Antibody variants against an Acidobacteriota thioesterase domain-containing protein

The binder, an antibody Fv, covers a run of strands on a thioesterase domain-containing protein from an Acidobacteriota bacterium, along with nearby loops and the edge of a helix. This surface mixes charged side chains with small hydrophobic ones. The structures are predictions, and every binding outcome is inferred from them without any measurement.

Target sequence: MSMERTPTSPTPYSAHLGIEIVETGDGTALLRLPLLEHICNRRGVVHGGALASLLDSALGTAVISSIDHEEWCGTLQLSVQYNDPARRGPLVGVGRVVRRGRHVAFAEGEVTDGEGQIVARAHGTWVIWPGHPDGEATSS

Starting design: VH: EVQLQQSGPELVKPGASVKVSCKASGYTFNRINMYWVKQNHGESLEWIAYISDNEDLTFYNQKFQGKATVTLDKSSSTAFMHLNSLTSEDSAVYYCARRNVFSGFWGQGTLVTVSA VL: QAVVTQESALTTSPGETVTLTCRSSTGASLTEYVANWVQEKPDHLFSGLIGVTSRRFPGVPARFSGSLTGDKAVLTITGAQTEDEAIYFCALLRQFRWVFGGGTKLTVL

Computed backbone of the complex, before any changes:
């Protein structure tokens, strides 16, 4: 039986939270975060930090899907507006690239709860590096 | 607007191979991804595979492991699916589909008929 | 992997509300998936309707709506039109993988 590697999450940090990539491509991303106790406050409401982490992952993954293989990116700015308490899971994060310039990309997105209600929105700015920041030692 | 144009119908003998193509246009960024789906005689749908040019991400339905191989040609914006060792059970219409949060486009389908 | 079932056929009339269901065959929850709905019109003309459980693709009429709770995903057509006569498939998406329902043939008389 051939082995198939399934990407589960963008980074070790997002994997630790339970953030899962559902789909990404052509400047968009769809991510999922189950509502589990470790992302909530004592009242079962999703912590704002978890929503911000989901949005950073969704927008960043969207940016990664819009750049060349040898390029990479990093978050320069993320602004999050928390529209409603999130109490029903799973959480779904959507990101899209609004504009990609030569050196930066702008992205936006939102999180919906398990009933499809928008609970947070974000916009942000990513730097685009033309190659790995440490040079070419790690690209081969 | 996204458009997916598939290669024409194939009539082949058992044991042969076929390569279905899917030419895509309307990508916003120079990144290609594609799903492949089989539609059986009873009109049921089965997912075959996913491919993108992002780090050669390729995923297969276990049922089609060893049967199907998917590839991309970035220069022509064309996705390919190769089916090997064909039997009558492989006779079907095959689709490429491209979706993301904002789009859900399908190719017109490629009829593959395996006949002795 | 999830196994889901759909109504094989439904009949409605113009202006009526109809609900199409995509249900887990085992009763297991489907909330780990993102539900998609795909329309097939005659001569194998496929198009996406809903791509993120309740989010319509651009250009899809507002009469189409979707949800997923527990062991089922639902497509609702509020005020069906004659051009809505088609086969409707649910497609559950997780980690780049799809699971399809068997399709529902909708007749609008």
């Amino acid at each position: 039986m051939s082995m198939e590697r399934t990407p589960t999450s963008p980074t070790p940090y997002s994997a630790h939270l339970g953030i899962e990539i559902v789909e990404t491509g052509d400047g968009t991303a769809l991510l999922r975060l189950p509502l589990l106790e470790h992302i909530c406050n004592r009242r079962g409401v999703v912590h704002g930090g978890a929503l911000a982490s989901l949005l950073d992952s969704a927008l960043g993954t969207a940016v990664i899907s819009s750049i060349d293989h040898e390029e990479w990116c990093g978050t320069l700015q993320l602004s999050v507006q928390y529209n409603d308490p999130a109490r029903r899971g799973p959480l779904v994060g959507v990101g899209r690239v609004v504009r990609r310039g030569r050196h930066v990309a702008f992205a936006e997105g939102e999180v919906t709860d398990g009933e499809g209600q928008i609970v947070a929105r974000a916009h942000g700015t990513w730097v685009i590096w033309p190659g790995h920041p440490d040079g070419e030692a790690t690209s081969s | 607007e996204v458009q997916l144009q598939q290669s024409g119908p194939e009539l082949v003998k058992p044991g042969a191979s076929v390569k279905v193509s899917c030419k895509a246009s309307g990508y916003t960024f120079n990144r290609i991804n594609m799903y492949w789906v089989k539609q059986n005689h009873g009109e049921s749908l089965e997912w075959i595979a996913y491919i993108s040019d992002n780090e050669d991400l390729t995923f297969y339905n276990q049922k089609f492991q060893g049967k199907a191989t998917v590839t991309l040609d970035k220069s022509s914006s064309t996705a390919f699916m190769h089916l090997n060792s064909l039997t009558s059970e492989d006779s079907a219409v095959y689709y490429c589909a491209r979706r993301n949060v904002f789009s859900g486009f399908w190719g017109q389908g490629t009829l593959v008929t395996v006949s002795a | 992997q999830a196994v889901v079932t759909q109504e094989s056929a439904l009949t409605t009339s113009p202006g009526e509300t109809v609900t199409l269901t995509c249900r887990s065959s085992t009763g297991a929850s489907l909330t780990e998936y993102v539900a998609n709905w795909v329309q097939e019109k005659p001569d194998h003309l496929f198009s996406g309707l809903i791509g993120v459980t309740s989010r319509r693709f651009p250009g899809v009429p507002a009469r189409f709506s979707g949800s997923l709770t527990g062991d089922k995903a639902v497509l609702t057509i509020t005020g069906a039109q004659t051009e809505d006569e088609a086969i409707y498939f649910c497609a559950l998406l997780r980690q780049f993988r799809w699971v399809f329902g068997g399709g529902t043939k909708l007749t609008v008389l």

Numbering is sequential along each chain. Antibody residues are marked heavy or light, and the baseline is the best design so far, initially the starting one.

The first variant changes heavy glutamate 55 to glycine and heavy aspartate 56 to asparagine, and it ranks better. In CDR-H2, heavy Glu55 gives up a backbone hydrogen bond to target His69, which both new residues only graze. Heavy Leu57, heavy Phe59 and light Phe96 gain contact with target Thr8. Shedding negative charge may suit this acidic target, or glycine may let the loop settle, but the edits are not separated. Both enter the baseline.

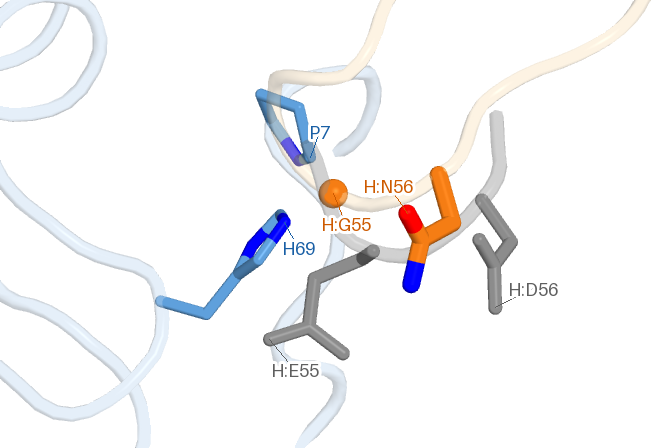
Heavy glutamate 55 to glycine and aspartate 56 to asparagine near target Pro7 and His69, with old side chains gray, new ones orange and target residues blue. The close-ups each come from a single predicted structure, whose polar contacts are dashed; the discussion ignores those that don't recur across predictions.

Changing heavy aspartate 53 to tryptophan and heavy valine 101 to threonine is predicted to impair binding. Heavy Trp53 bonds to the backbone of target Ser65 in place of the old link to His69, and heavy residues 27 to 29 lose contacts with target Asp26. In CDR-H3, heavy Thr101 keeps target Val94 but loses Leu30, plausibly because a hydroxyl suits this hydrophobic patch less than a methyl does.

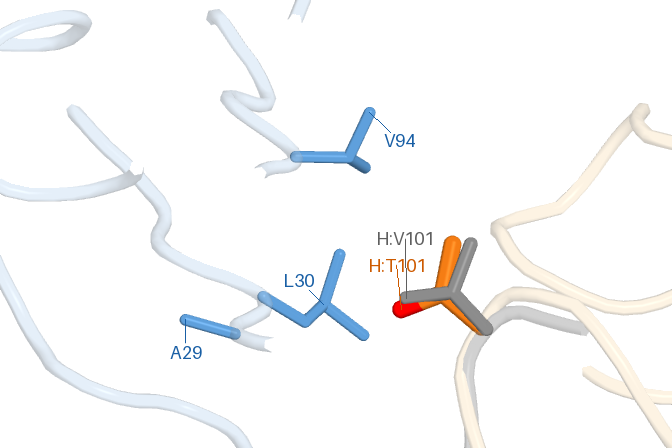
Heavy valine 101 to threonine, with target Ala29, Leu30 and Val94.

With heavy phenylalanine 29 to proline and light phenylalanine 96 to tryptophan, the predicted effect is negative. Light Trp96 preserves the old CDR-L3 contacts, including a backbone hydrogen bond with target Val22. Heavy Pro29, in CDR-H1, loses the phenylalanine's packing against target Asp26, Gly27, Ser66 and Val97, as well as its backbone bond to Asp26. Lacking both an aromatic ring and an amide hydrogen, proline is the likelier cause.

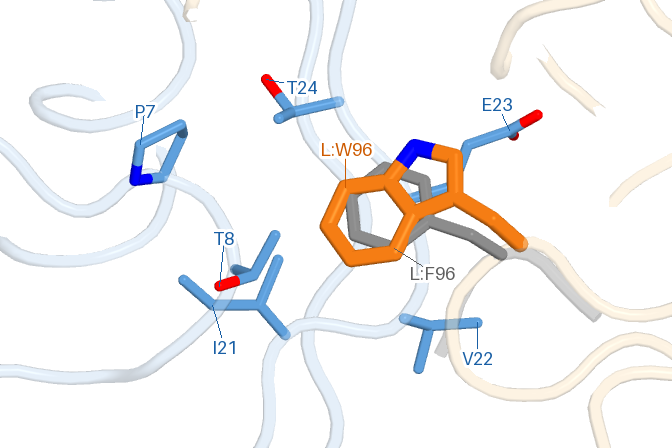
Light phenylalanine 96 to tryptophan, with target Pro7, Thr8 and Ile21 through Thr24.

Heavy leucine 57 to asparagine, paired with light arginine 55 to threonine, ranks about level with the baseline, which stays. Heavy Asn57 still meets target Thr8 but leaves Pro7, and light Thr55 in CDR-L2 gives up the salt bridge to target Glu110. That bridge appears dispensable, at least in this pairing.

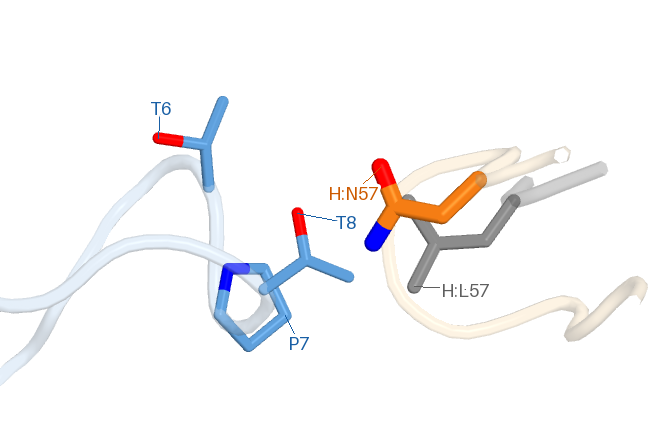
Heavy leucine 57 to asparagine, with target Thr6, Pro7 and Thr8.

A variant carrying light tyrosine 33 to methionine and light arginine 94 to phenylalanine ranks worse. Light Tyr33 only brushes target Arg32, and methionine makes no lasting contact. Light Phe94 removes a like-charge approach to Arg32 but also the salt bridge to target Glu20. The antibody shifts, losing heavy-chain contacts with target Thr8, so the bridge may help to position it.

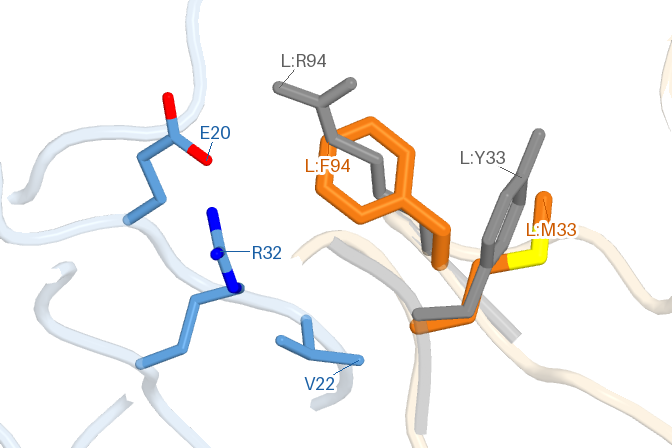
Light arginine 94 to phenylalanine and tyrosine 33 to methionine, with target Glu20, Val22 and Arg32.

The predicted effect of heavy glycine 55 to valine with light leucine 93 to phenylalanine is negative. Heavy Val55 remains at the fringe of the interface, while light Phe93 keeps target Val22 but loses Glu23. Backbone bonds from heavy Thr28 to target Asp26 and from light Thr31 to target Arg32 also disappear. Either larger side chain could be unsettling the fit.

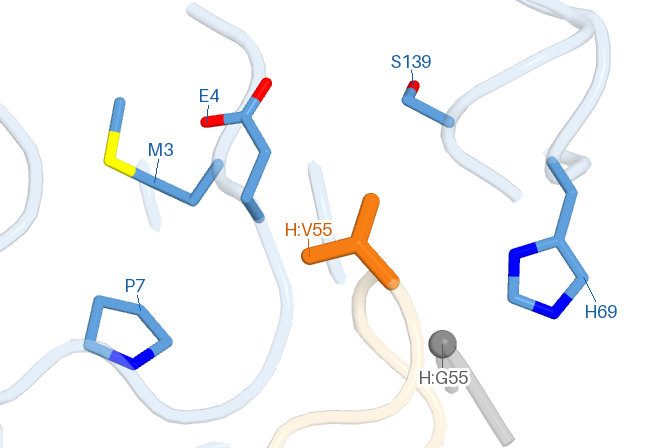
Heavy glycine 55 to valine, with target Met3, Glu4, Pro7, His69 and Ser139.

Heavy tyrosine 27 to arginine together with heavy phenylalanine 29 to arginine ranks far worse. Both rings rest against target Asp26 in the baseline, and neither arginine holds a stable contact, despite the complementary charge. Heavy Thr28 also loses its bond to Asp26. The site seems to need packing and backbone geometry more than added positive charge.

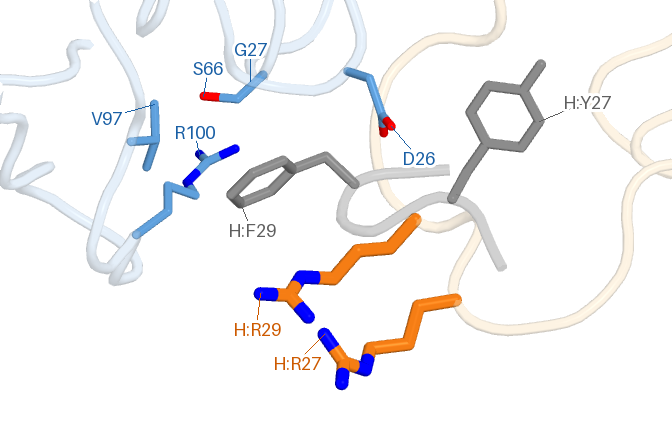
Heavy tyrosine 27 and phenylalanine 29 to arginine, with target Asp26, Gly27, Ser66, Val97 and Arg100.

Changing heavy valine 101 to arginine and light tyrosine 33 to aspartate is predicted to impair binding severely. The complex can no longer be placed reliably, so the new contacts are unknown. A long, charged side chain plausibly fits badly where valine meets target Leu30 and Val94, though the aspartate may contribute.

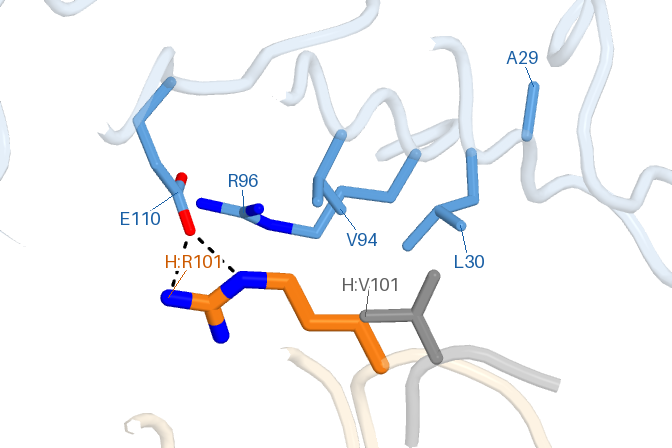
Heavy valine 101 to arginine, with target Ala29, Leu30, Val94, Arg96 and Glu110.

Heavy phenylalanine 29 to tryptophan with heavy arginine 31 to histidine leaves the ranking essentially unchanged, and neither is kept. Heavy His31 retains the hydrogen bond to the backbone of target Ile67, while heavy Trp29 touches only target Asp26. Heavy Tyr27 and Thr28 let go of Asp26, but heavy Asn100 gains a hydrogen bond to it, which may compensate.

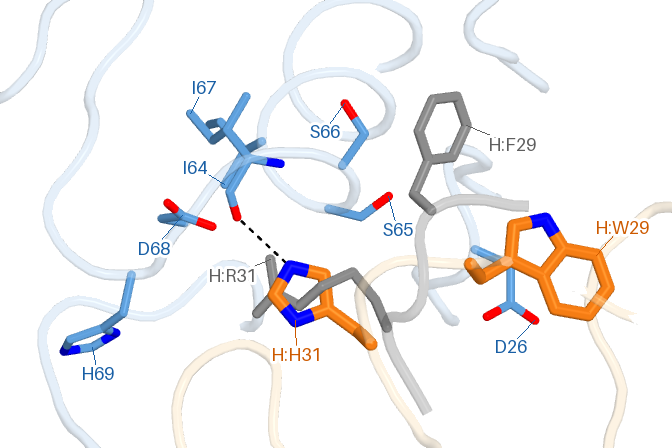
Heavy phenylalanine 29 to tryptophan and arginine 31 to histidine, with target Asp26 and Ile64 through His69.

The variant with heavy aspartate 53 to glutamine and light threonine 31 to isoleucine ranks worse. In CDR-L1, light Ile31 keeps both the backbone bond to target Arg32 and the contact with Pro90. Heavy Gln53 loses the backbone bond to target His69. Tryptophan loses it too, so aspartate may help shape this loop, although neither replacement is tested alone.

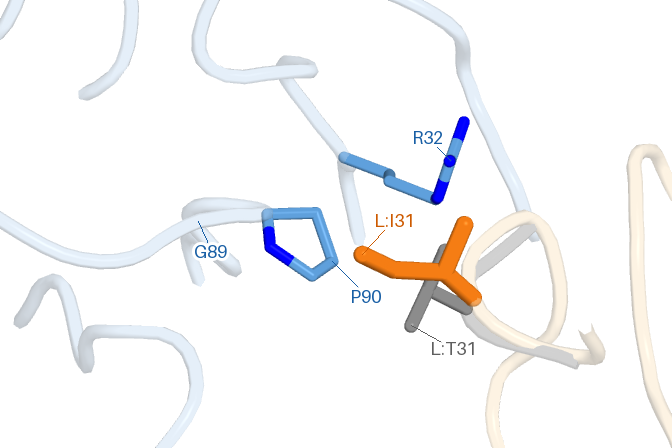
Light threonine 31 to isoleucine, with target Arg32, Gly89 and Pro90.

For heavy tyrosine 35 to glycine with light threonine 31 to proline, the predicted effect is strongly negative. Glycine removes the tyrosine's hydrogen bond to target Glu23, and light Pro31 loses the backbone bond to target Arg32. Heavy-chain contacts with target Thr8 and the heavy Thr28 bond to Asp26 also go, suggesting a wider disturbance that either edit could cause.

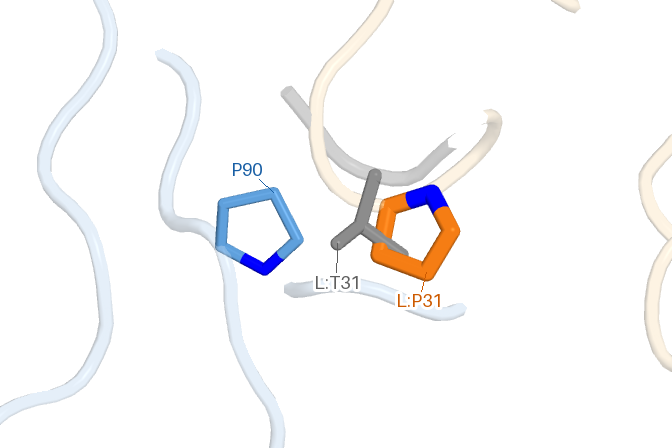
Light threonine 31 to proline, with target Pro90.

Combining heavy phenylalanine 29 to tyrosine with light arginine 55 to valine is predicted to impair binding. Heavy Tyr29 keeps the phenylalanine's contacts and also reaches target Arg100. Light Val55 loses the bridge to target Glu110, but threonine loses it without an evident penalty, so the contacts do not fully explain the drop.

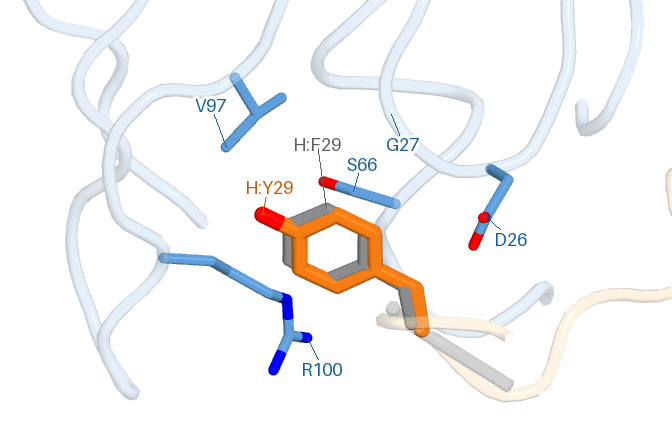
Heavy phenylalanine 29 to tyrosine, with target Asp26, Gly27, Ser66, Val97 and Arg100.

When heavy phenylalanine 29 to tyrosine comes with heavy phenylalanine 102 to tyrosine, the predicted effect is neutral and the baseline stands. Heavy Tyr29 again reaches target Arg100, and heavy Tyr102 lies against target Thr28 and Arg96 as phenylalanine does. Both hydroxyls seem tolerated, which points tentatively to light Val55 as the liability in the previous variant.

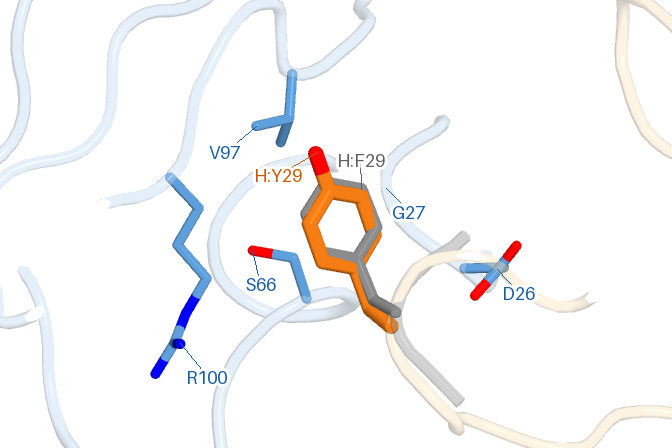
Heavy phenylalanine 29 to tyrosine in this pairing, with target Asp26, Gly27, Ser66, Val97 and Arg100.

Heavy asparagine 30 to glycine with heavy methionine 34 to isoleucine is predicted to improve binding. Where the asparagine only skims target Asp26, heavy Gly30 makes a backbone hydrogen bond to it, and heavy Arg31 adds its own. Light Thr31 loses contact with target Pro90. Glycine may let CDR-H1 curl around the aspartate, while heavy residue 34, with no stable target contact before or after, could act through the fold. Both edits join the baseline.

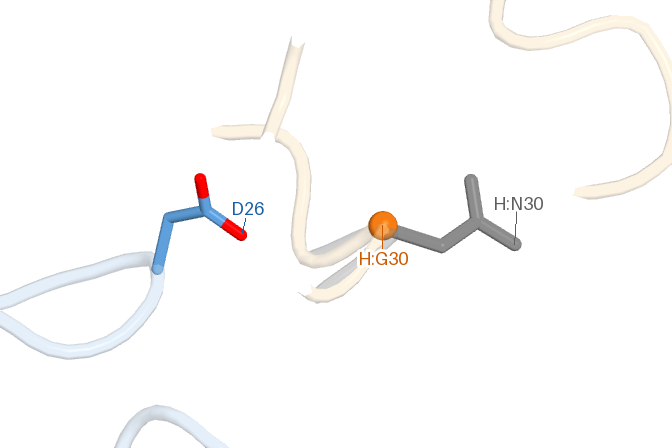
Heavy asparagine 30 to glycine, with target Asp26.

Heavy asparagine 100 to glutamine with light serine 54 to asparagine ranks far worse than this new baseline. Light residue 54 hardly reaches target Gly116 in either form. Heavy Gln100 trades contact with target Thr28 for a hydrogen bond to the backbone of Gly25, and heavy Arg31 loses its hold on target Asp26. The longer side chain may disturb the arrangement around that loop.

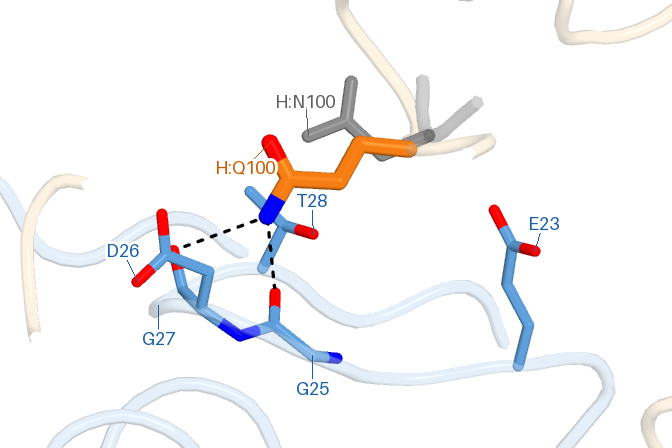
Heavy asparagine 100 to glutamine, with target Glu23 and Gly25 through Thr28.

The best design overall carries heavy asparagine 30 to glycine, methionine 34 to isoleucine, glutamate 55 to glycine and aspartate 56 to asparagine. It ranks better than the start, and its interface is predicted with confidence.

Final design: VH: EVQLQQSGPELVKPGASVKVSCKASGYTFGRINIYWVKQNHGESLEWIAYISDNGNLTFYNQKFQGKATVTLDKSSSTAFMHLNSLTSEDSAVYYCARRNVFSGFWGQGTLVTVSA VL: QAVVTQESALTTSPGETVTLTCRSSTGASLTEYVANWVQEKPDHLFSGLIGVTSRRFPGVPARFSGSLTGDKAVLTITGAQTEDEAIYFCALLRQFRWVFGGGTKLTVL

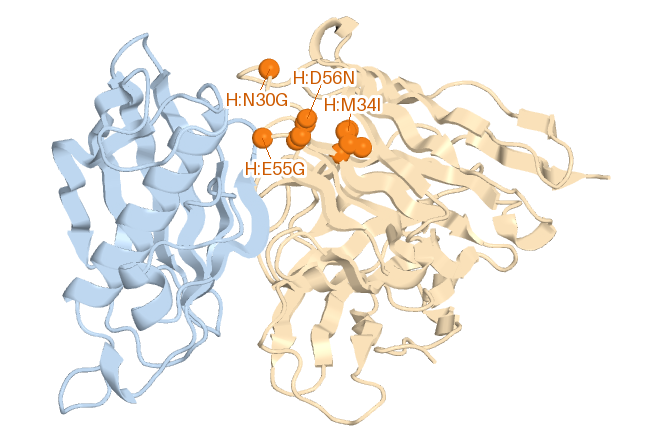
The whole final complex, with the target pale blue, the binder pale orange and side chains that differ from the start as orange spheres.

The predictions favor a binder that surrounds target Asp26 with backbone hydrogen bonds from heavy residues 28 to 31 and a salt bridge from heavy Arg98, with an aromatic ring at heavy 29 and glycine at heavy 30. Along the neighboring strand, target Glu23 pairs with heavy Tyr35 and Arg99, Glu20 with light Arg94, and Val22 with the backbone of light Gln95 and Phe96. Target Leu30 and Val94 suit a compact hydrophobic residue at heavy 101, and CDR-H2 fares best with glycine at heavy 55, asparagine at 56 and aspartate retained at 53.

Because the edits come in pairs, the cautions are provisional. The predictions disfavor proline at heavy 29 or light 31, arginine in place of the CDR-H1 aromatics, polar or charged residues at heavy 101, loss of heavy Tyr35, and added bulk at heavy 100 or light 93.